Researcher: The target is a TonB C-terminal domain-containing protein, and the site poses a mixed chemical problem: exposed hydrophobic side chains on its strands lie among acidic, basic and polar ones. How does a nanobody cover the greasy part while accommodating the charges around it?

The target sequence is: MKNFTIIASLFLLVGCTIGHKQTTPVQVTDTKITSEAEKYKKQYQKKIYKIWDIPKSSTGMSASVKVFLTDSGEIEQIIFLDKEEQKFKTSIEKAIWRASPFVLPSNPESRKQARKFNMKFQAK

The starting nanobody is: QLQLVESGGGLVQAGGSLRLSCTASGSTGSMGWFRQGPGKEREFVAVILSSDGSTYYVDSVKGRFTISRDNAKNTLYLQMNSLKSEDTAVYYCAAAAPGKSYFAYWGKGTRVTVSS

A model of the two together, with the target as the first chain:
């Protein structure tokens, strides 16, 4: 009777490779993925800001923008979260398009995160 | 010329639900919902991307609203749950042409009123 219980515990151990989760440790993987994706997004933001031609008439304006990339790093969508003056908006769209395409991470989960990034544009 | 027609707006009590529909007269790229509340500027609500169907929401509706799309019917939906008085607005459907990122097409809007 006691040996039957012990045998059941041993079969749990024997099933480890088949019954084990096939996934890696989630917490470590998620942190590494997020850090890699943020590194790429910072590079995208720097590239865009460097080439942004700020209209002189736009002093004091700001815009919050969400950018979506395809799997090849091409622009798929640019979402302006607030209404913007047209010349200011156009200058931002031109900067984002001229900075494209963007190099994406090779890791599939990092790519997924890096394909979507926020920017705030502020004309001083 | 591509046309977008919204429907499903109406009067609903706070905590209630509505489903908005938007039927497109032809093929589109990405589609989204925008809204304009009383005395406010038009604001972004949600988008669904044509490339992979991924979605994005403004923070104030995340977890309450669900954008979805039926390609066979050329119809975009917005399921709105746990409605609040701040959700009172005219809701506009928007679409890009296929292969374009710019929202060139807009519906006339459908009114949603959330009573307390």
């Amino acid at each position: 009777m006691k040996n039957f219980t012990i045998i059941a515990s041993l079969f749990l151990l024997v099933g480890c490779t088949i019954g084990h989760k096939q996934t890696t440790p989630v917490q470590v993987t998620d942190t590494k993925i997020t850090s890699e994706a943020e590194k790429y997004k910072k590079q995208y933001q720097k590239k865009i800001y460097k080439i942004w031609d700020i209209p002189k008439s736009s002093t004091g304006m700001s815009a919050s923008v969400k950018v979506f990339l395809t799997d090849s790093g091409e622009i798929e969508q640019i979402i302006f979260l607030d209404k913007e003056e047209q010349k200011f908006k156009t200058s931002i769209e031109k900067a984002i398009w001229r900075a494209s395409p963007f190099v994406l991470p090779s890791n599939p989960e990092s790519r997924k995160q890096a394909r979507k990034f926020n920017m705030k544009f502020q004309a001083k | 010329q591509l046309q977008l027609v919204e429907s499903g707006g109406g009067l609903v009590q706070a905590g209630g639900s509505l489903r908005l529909s938007c039927t497109a007269s032809g093929s589109t790229g990405s589609m989204g919902w925008f809204r304009q509340g009383p005395g406010k500027e038009r604001e972004f609500v949600a988008v669904i991307l044509s490339s992979d169907g991924s979605t994005y929401y403004v923070d104030s509706v995340k977890g309450r609203f669900t954008i979805s799309r039926d390609n066979a019917k050329n119809t975009l939906y917005l399921q709105m749950n746990s409605l609040k008085s701040e959700d009172t607005a005219v809701y506009y459907c928007a679409a890009a042409a296929p292969g374009k990122s710019y929202f060139a097409y807009w519906g006339k809007g459908t009114r949603v009123t959330v009573s307390s």

Modeller: All the structures and binding outcomes here come from computation, and none from measurement. Residues are numbered sequentially along each chain, not by an antibody scheme. Each variant is compared with the working design, meaning the best one so far.

Researcher: Binder S51 hydrogen bonds to target E76 through both backbone and side chain. What does S51R do?

Modeller: It is predicted to leave binding about the same, so it is not kept. The arginine retains the backbone bond, forms a salt bridge with target E76 and touches T70. Hydrogen bonds appear elsewhere, but binder D52 loses its salt bridge to target R115, so gains and losses may cancel.

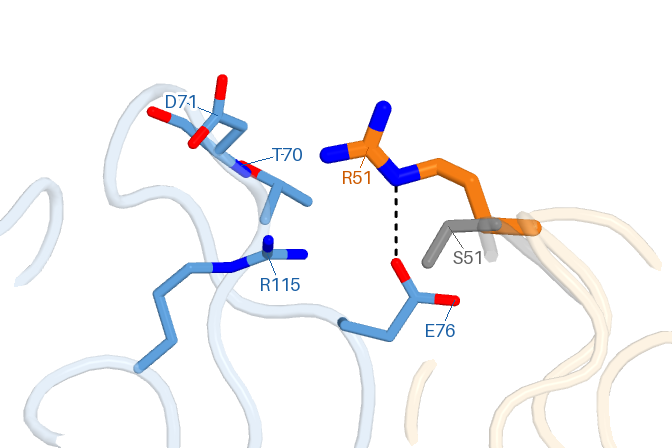
S51R is shown with the old side chain in gray, the new one in orange, and target T70, D71, E76 and R115 in blue. Only one of the repeated predictions is pictured each time, with dashes for its possible hydrogen bonds; a bond that most other predictions lack is treated as absent in the text.

Researcher: Binder L49 rests against target F68, E76 and Q77. What about L49Y?

Modeller: The predicted effect is strongly negative. No reliable pose emerges, so I can only infer that the larger, rigid ring does not fit where leucine sits.

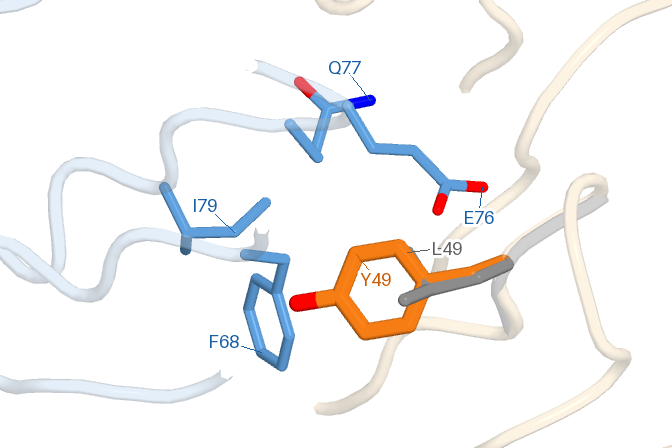
L49Y is laid onto the earlier design's pose, beside target F68, E76, Q77 and I79.

Researcher: Binder Y56 lies against target K66, F68 and L81. How does Y56V fare?

Modeller: This swap is predicted to impair binding, and the nanobody's placement becomes uncertain. Valine probably gives up the ring's broad contact without supplying any interaction in return.

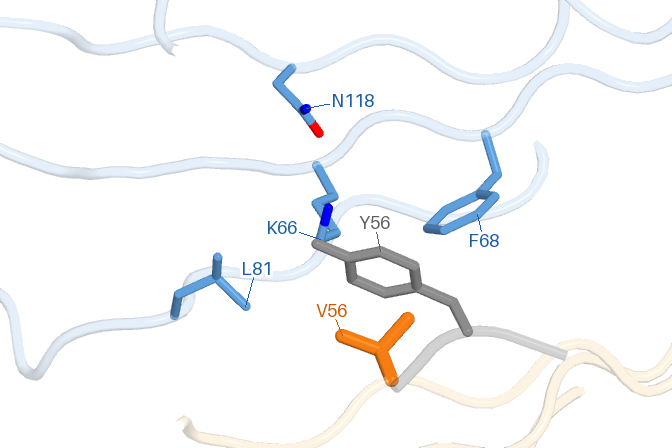
Y56V appears with target K66, F68, L81 and N118.

Researcher: Suppose L49H and S51V come together, changing the leucine on target F68, E76 and Q77 and the serine bonded to E76.

Modeller: The pair is predicted to destabilize the complex greatly, leaving no dependable pose. Histidine is more polar than leucine and valine lacks serine's hydroxyl, but their effects cannot be separated.

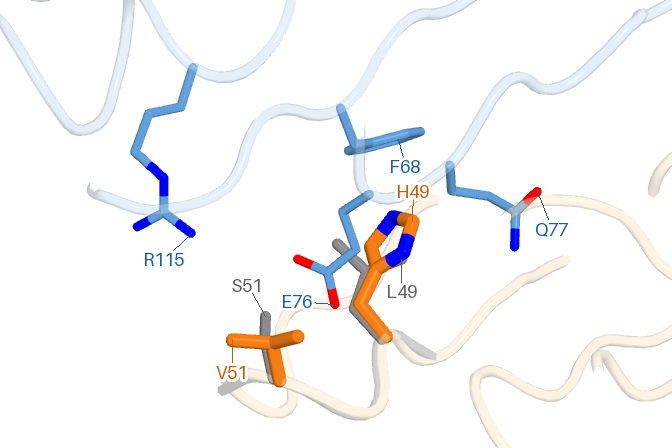
L49H and S51V are overlaid on the earlier pose, near target F68, E76, Q77 and R115.

Researcher: Binder S30 only grazes target E76 and Q77. What happens with S30N?

Modeller: It is predicted to be harmless, with no clear benefit, so the starting sequence remains the working design. Asparagine hydrogen bonds to target Q77 and the backbone of E76, while binder S101 gains a backbone bond to target I78. These bonds may merely repay the cost of displacing water.

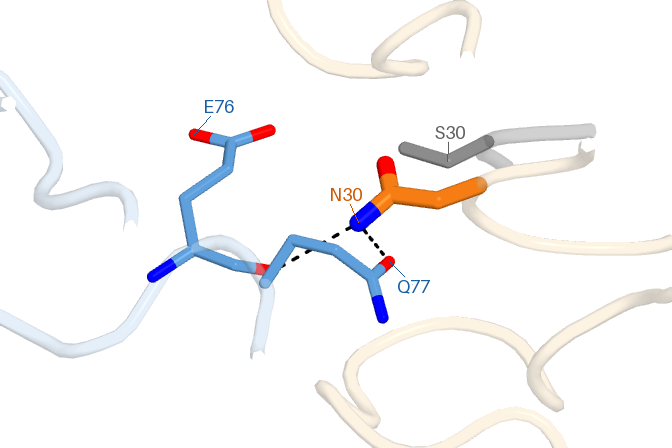
S30N is drawn beside target E76 and Q77.

Researcher: And S30G with L49R? That changes the same lightly touching serine, plus the leucine against target F68, E76 and Q77.

Modeller: Together they are predicted to be very harmful. The binding geometry is unresolved. Arginine may disrupt hydrophobic packing and glycine may loosen its loop, though neither is tested alone here.

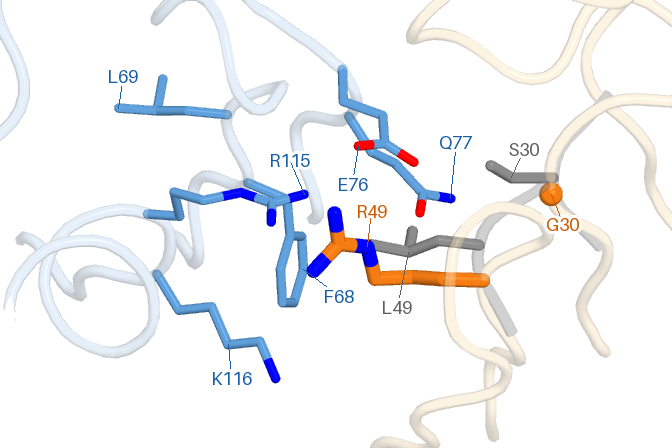
L49R and S30G are shown among target F68, L69, E76, Q77, R115 and K116.

Researcher: Binder S54 scarcely reaches target K116. What comes of S54D?

Modeller: It is predicted to improve binding and enters the working design. Aspartate lies against target K116 and forms a salt bridge with it, and binder S30 gains a hydrogen bond to target Q77. A complementary charge seems to turn a marginal contact into a useful one.

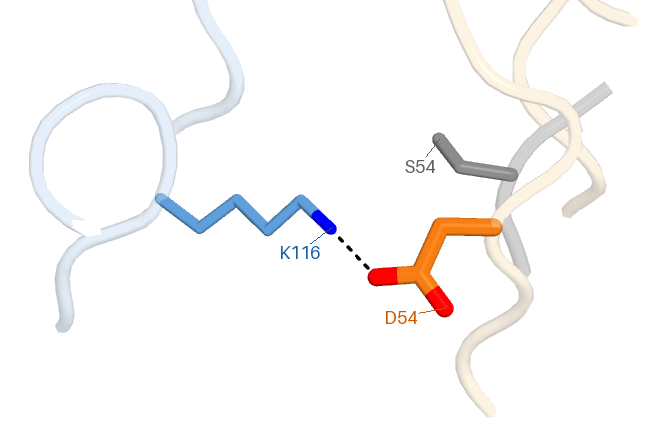
S54D is pictured with target K116.

Researcher: In this working design, binder V47 contacts target I79. What does V47A change?

Modeller: The predicted effect is roughly neutral, and valine stays. Alanine hardly reaches target I79, but binder F103 picks up contact with it. Backbone bonds form elsewhere while other polar contacts disappear, suggesting that the interface adjusts around the smaller residue.

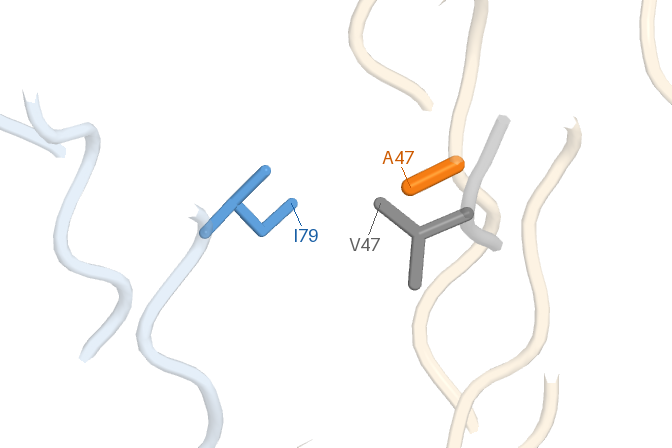
V47A is shown next to target I79.

Researcher: Binder Y56 covers target K66, F68 and L81, and binder F103 touches target Q77. What if Y56E and F103H are combined?

Modeller: That variant is predicted to impair binding severely, with no trustworthy pose to inspect. Two packing residues become more polar at once, and either swap, or both, could be responsible.

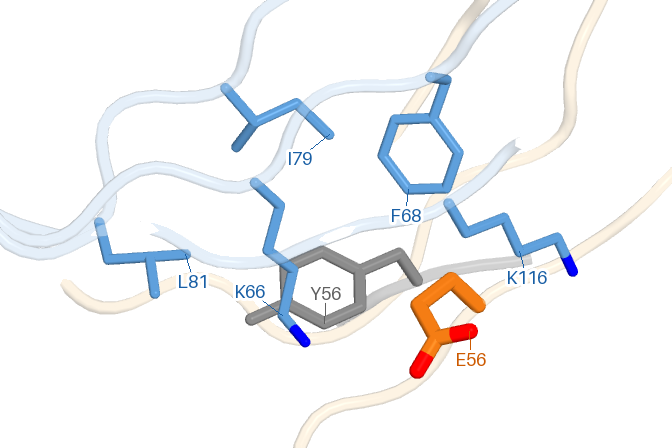
Y56E is drawn with target K66, F68, I79, L81 and K116.

Researcher: Binder S30 now hydrogen bonds to target Q77, which binder Y102 just brushes. How about S30N with Y102R?

Modeller: The predicted effect is positive, and both swaps are carried forward. N30 bonds to the backbone of target E76, while R102 has no consistent partner. Binder S50 loses its bonds to target E76, and binder D54 loses its packing against target K116, so the contacts do not explain the gain. S30N alone was predicted to be neutral in an earlier background, but that does not establish Y102R as the cause.

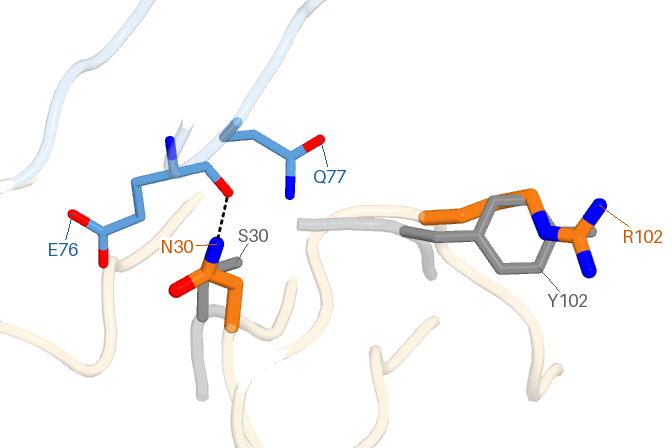
S30N and Y102R appear with target E76 and Q77.

Researcher: Binder S101 touches target Q77 and bonds to it through the backbone. What is the result of S101W?

Modeller: Tryptophan is predicted to stabilize the complex, and it joins the working design. The backbone bond survives, and the ring reaches target I75, I78 and the helix residue E93. Binder R102 also gains a salt bridge to target E93, although binder F44 loses contact with target L81. The large ring probably buries surface that serine leaves open.

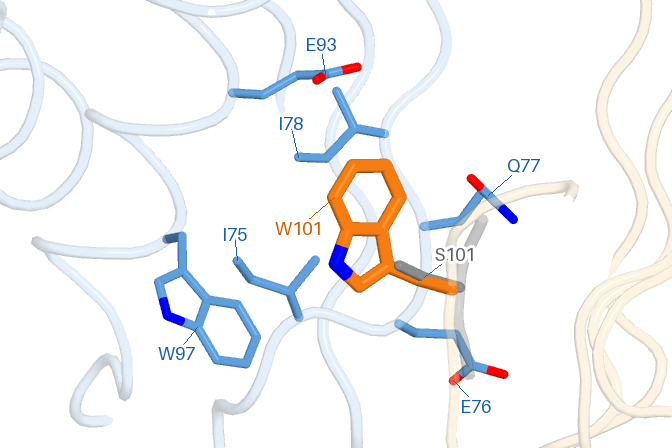
S101W is shown among target I75, E76, Q77, I78, E93 and W97.

Researcher: Binder N30 bonds to the backbone of target E76. What does N30R do?

Modeller: It is predicted to be highly harmful. No convincing pose results. Arginine may be too long for a spot that accommodates small polar residues, even with an acidic target residue nearby.

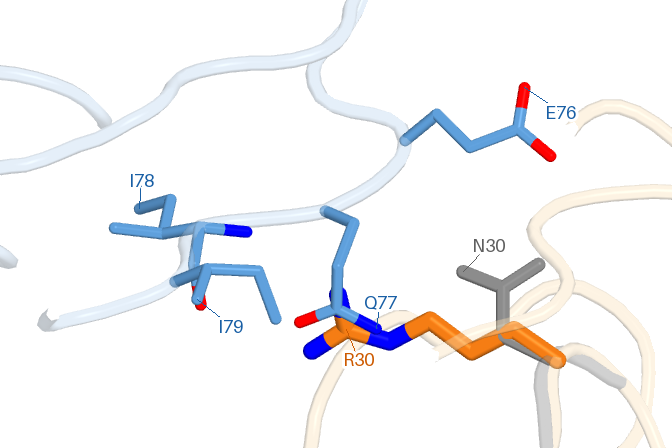
N30R is laid onto the earlier pose, beside target E76, Q77, I78 and I79.

Researcher: Binder Y56 still sits on target K66, F68 and L81. What about Y56D?

Modeller: This swap is predicted to be helpful and is kept. Aspartate gives up target L81 but still touches K66 and F68, adding a salt bridge to K66. Binder F44 gains contact with target K66 and a backbone bond to L81. Against that, binder W101 loses target I75, and binder E43 approaches the like-charged target D82. Unlike valine, aspartate plausibly repays the lost ring with a charge pair. The earlier Y56E result could reflect glutamate's extra length or the accompanying F103H.

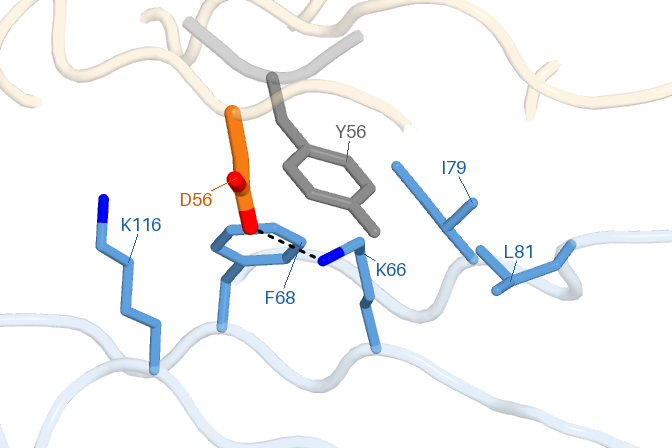
Y56D is pictured with target K66, F68, I79, L81 and K116.

Researcher: How does L49K fare, replacing the leucine against target F68, E76 and Q77?

Modeller: Lysine is predicted to destabilize the complex substantially. It still touches target F68 and forms a salt bridge with E76, but it also lies near the positive target R115, and binder S51 loses its backbone bond to target E76. Repulsion and the cost of burying a charge probably outweigh the new pair.

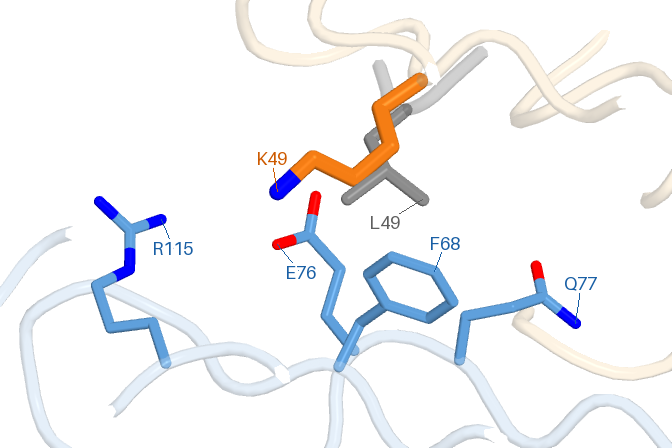
L49K appears beside target F68, E76, Q77 and R115.

Researcher: And the opposite charge in place of that same packed leucine, L49D?

Modeller: The predicted effect is negative and large. The pose shifts, with the aspartate pairing with target K116. Other salt bridges form, but binder N30 loses its bond to target E76 and binder E41 its contact with target K83. Extra charge pairs apparently cannot replace leucine's hydrophobic fit.

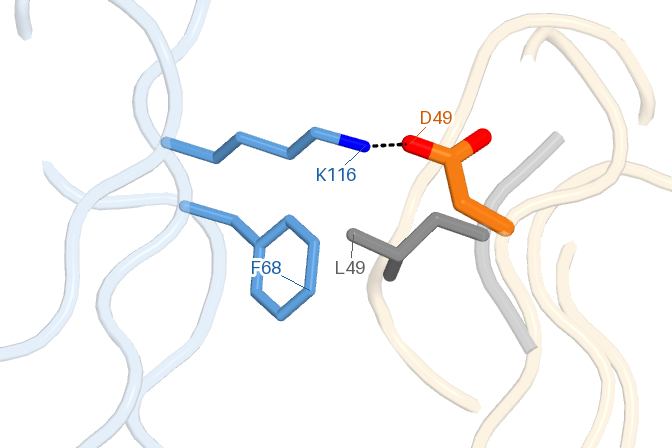
L49D is shown with the old binder laid onto the new pose, near target F68 and K116.

Researcher: What happens when N30R comes up again, replacing the asparagine bonded to the backbone of target E76, now with binder D56 present?

Modeller: Once more it is predicted to impair binding severely, without a settled pose. The repeat suggests a local problem with arginine that the swap at binder position 56 does not relieve.

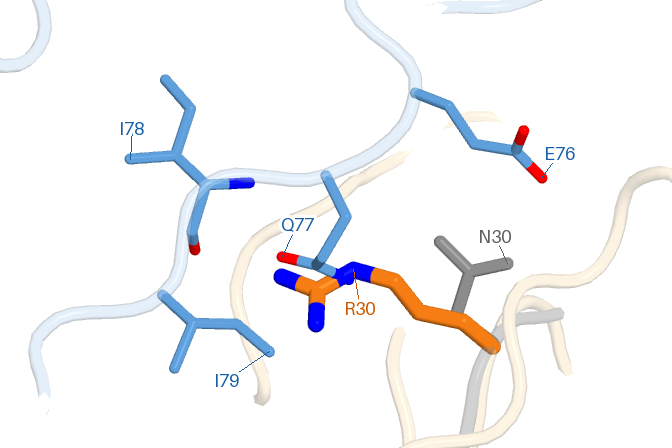
N30R is overlaid on the earlier design's pose, with target E76, Q77, I78 and I79.

Researcher: Consider N30S with W101S, restoring both serines. Binder N30 bonds to target E76, and binder W101 now contacts target Q77, I78, E93 and W97.

Modeller: The double reversal is predicted to be very harmful. S30 only skims target E76 and Q77, and S101 retains just its backbone bond to Q77. Losing the ring likely matters, since S101W alone was predicted to help, but the share due to N30S is unknown.

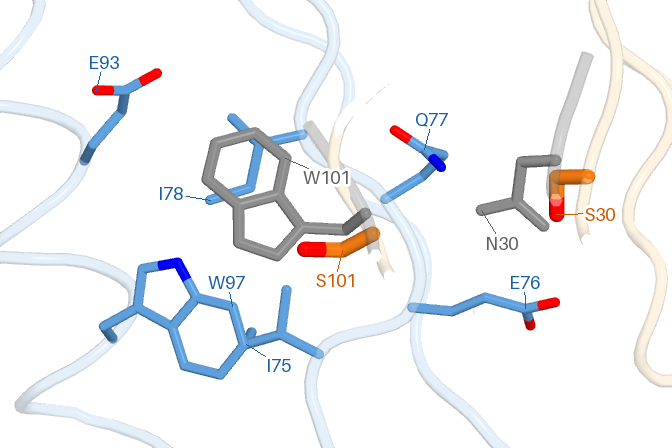
W101S and N30S are drawn with target I75, E76, Q77, I78, E93 and W97.

Researcher: Which design comes out best overall?

Modeller: The one carrying S30N, S54D, Y56D, S101W and Y102R. Together these are predicted to improve binding greatly over the start, with a confidently modelled interface.

Its sequence is: QLQLVESGGGLVQAGGSLRLSCTASGSTGNMGWFRQGPGKEREFVAVILSSDGDTDYVDSVKGRFTISRDNAKNTLYLQMNSLKSEDTAVYYCAAAAPGKWRFAYWGKGTRVTVSS

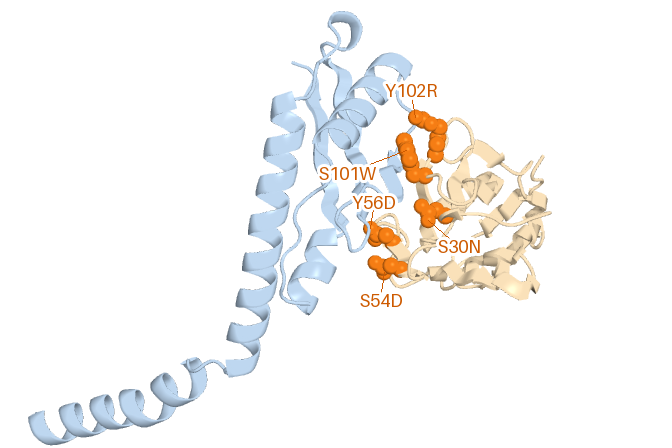
The whole final complex is shown with the target in pale blue, the binder in pale orange, and side chains that differ from the start as orange spheres.

Researcher: So what does this target want from a binder?

Modeller: The predictions favor a hydrophobic center, with binder F44, V47, L49 and F103 covering target F68, I79 and L81. Binder position 47 tolerates alanine, whereas position 49 prefers leucine to every alternative tried. Tryptophan at binder position 101 extends the packing to target I78 and the helix bearing E93 and W97.

Around that center, they favor short polar side chains, binder N30 and S51, bonding to target E76. They also favor matched charges: binder D52, D54 and D56 face target R115, K116 and K66 respectively, and binder R102 faces target E93.

On the binder, the predictions argue against charge or a bulky ring at 49, arginine at 30, and shrinking residue 56 without a compensating interaction. Salt bridges are expected to help most when they leave the central packing and existing charge pairs intact.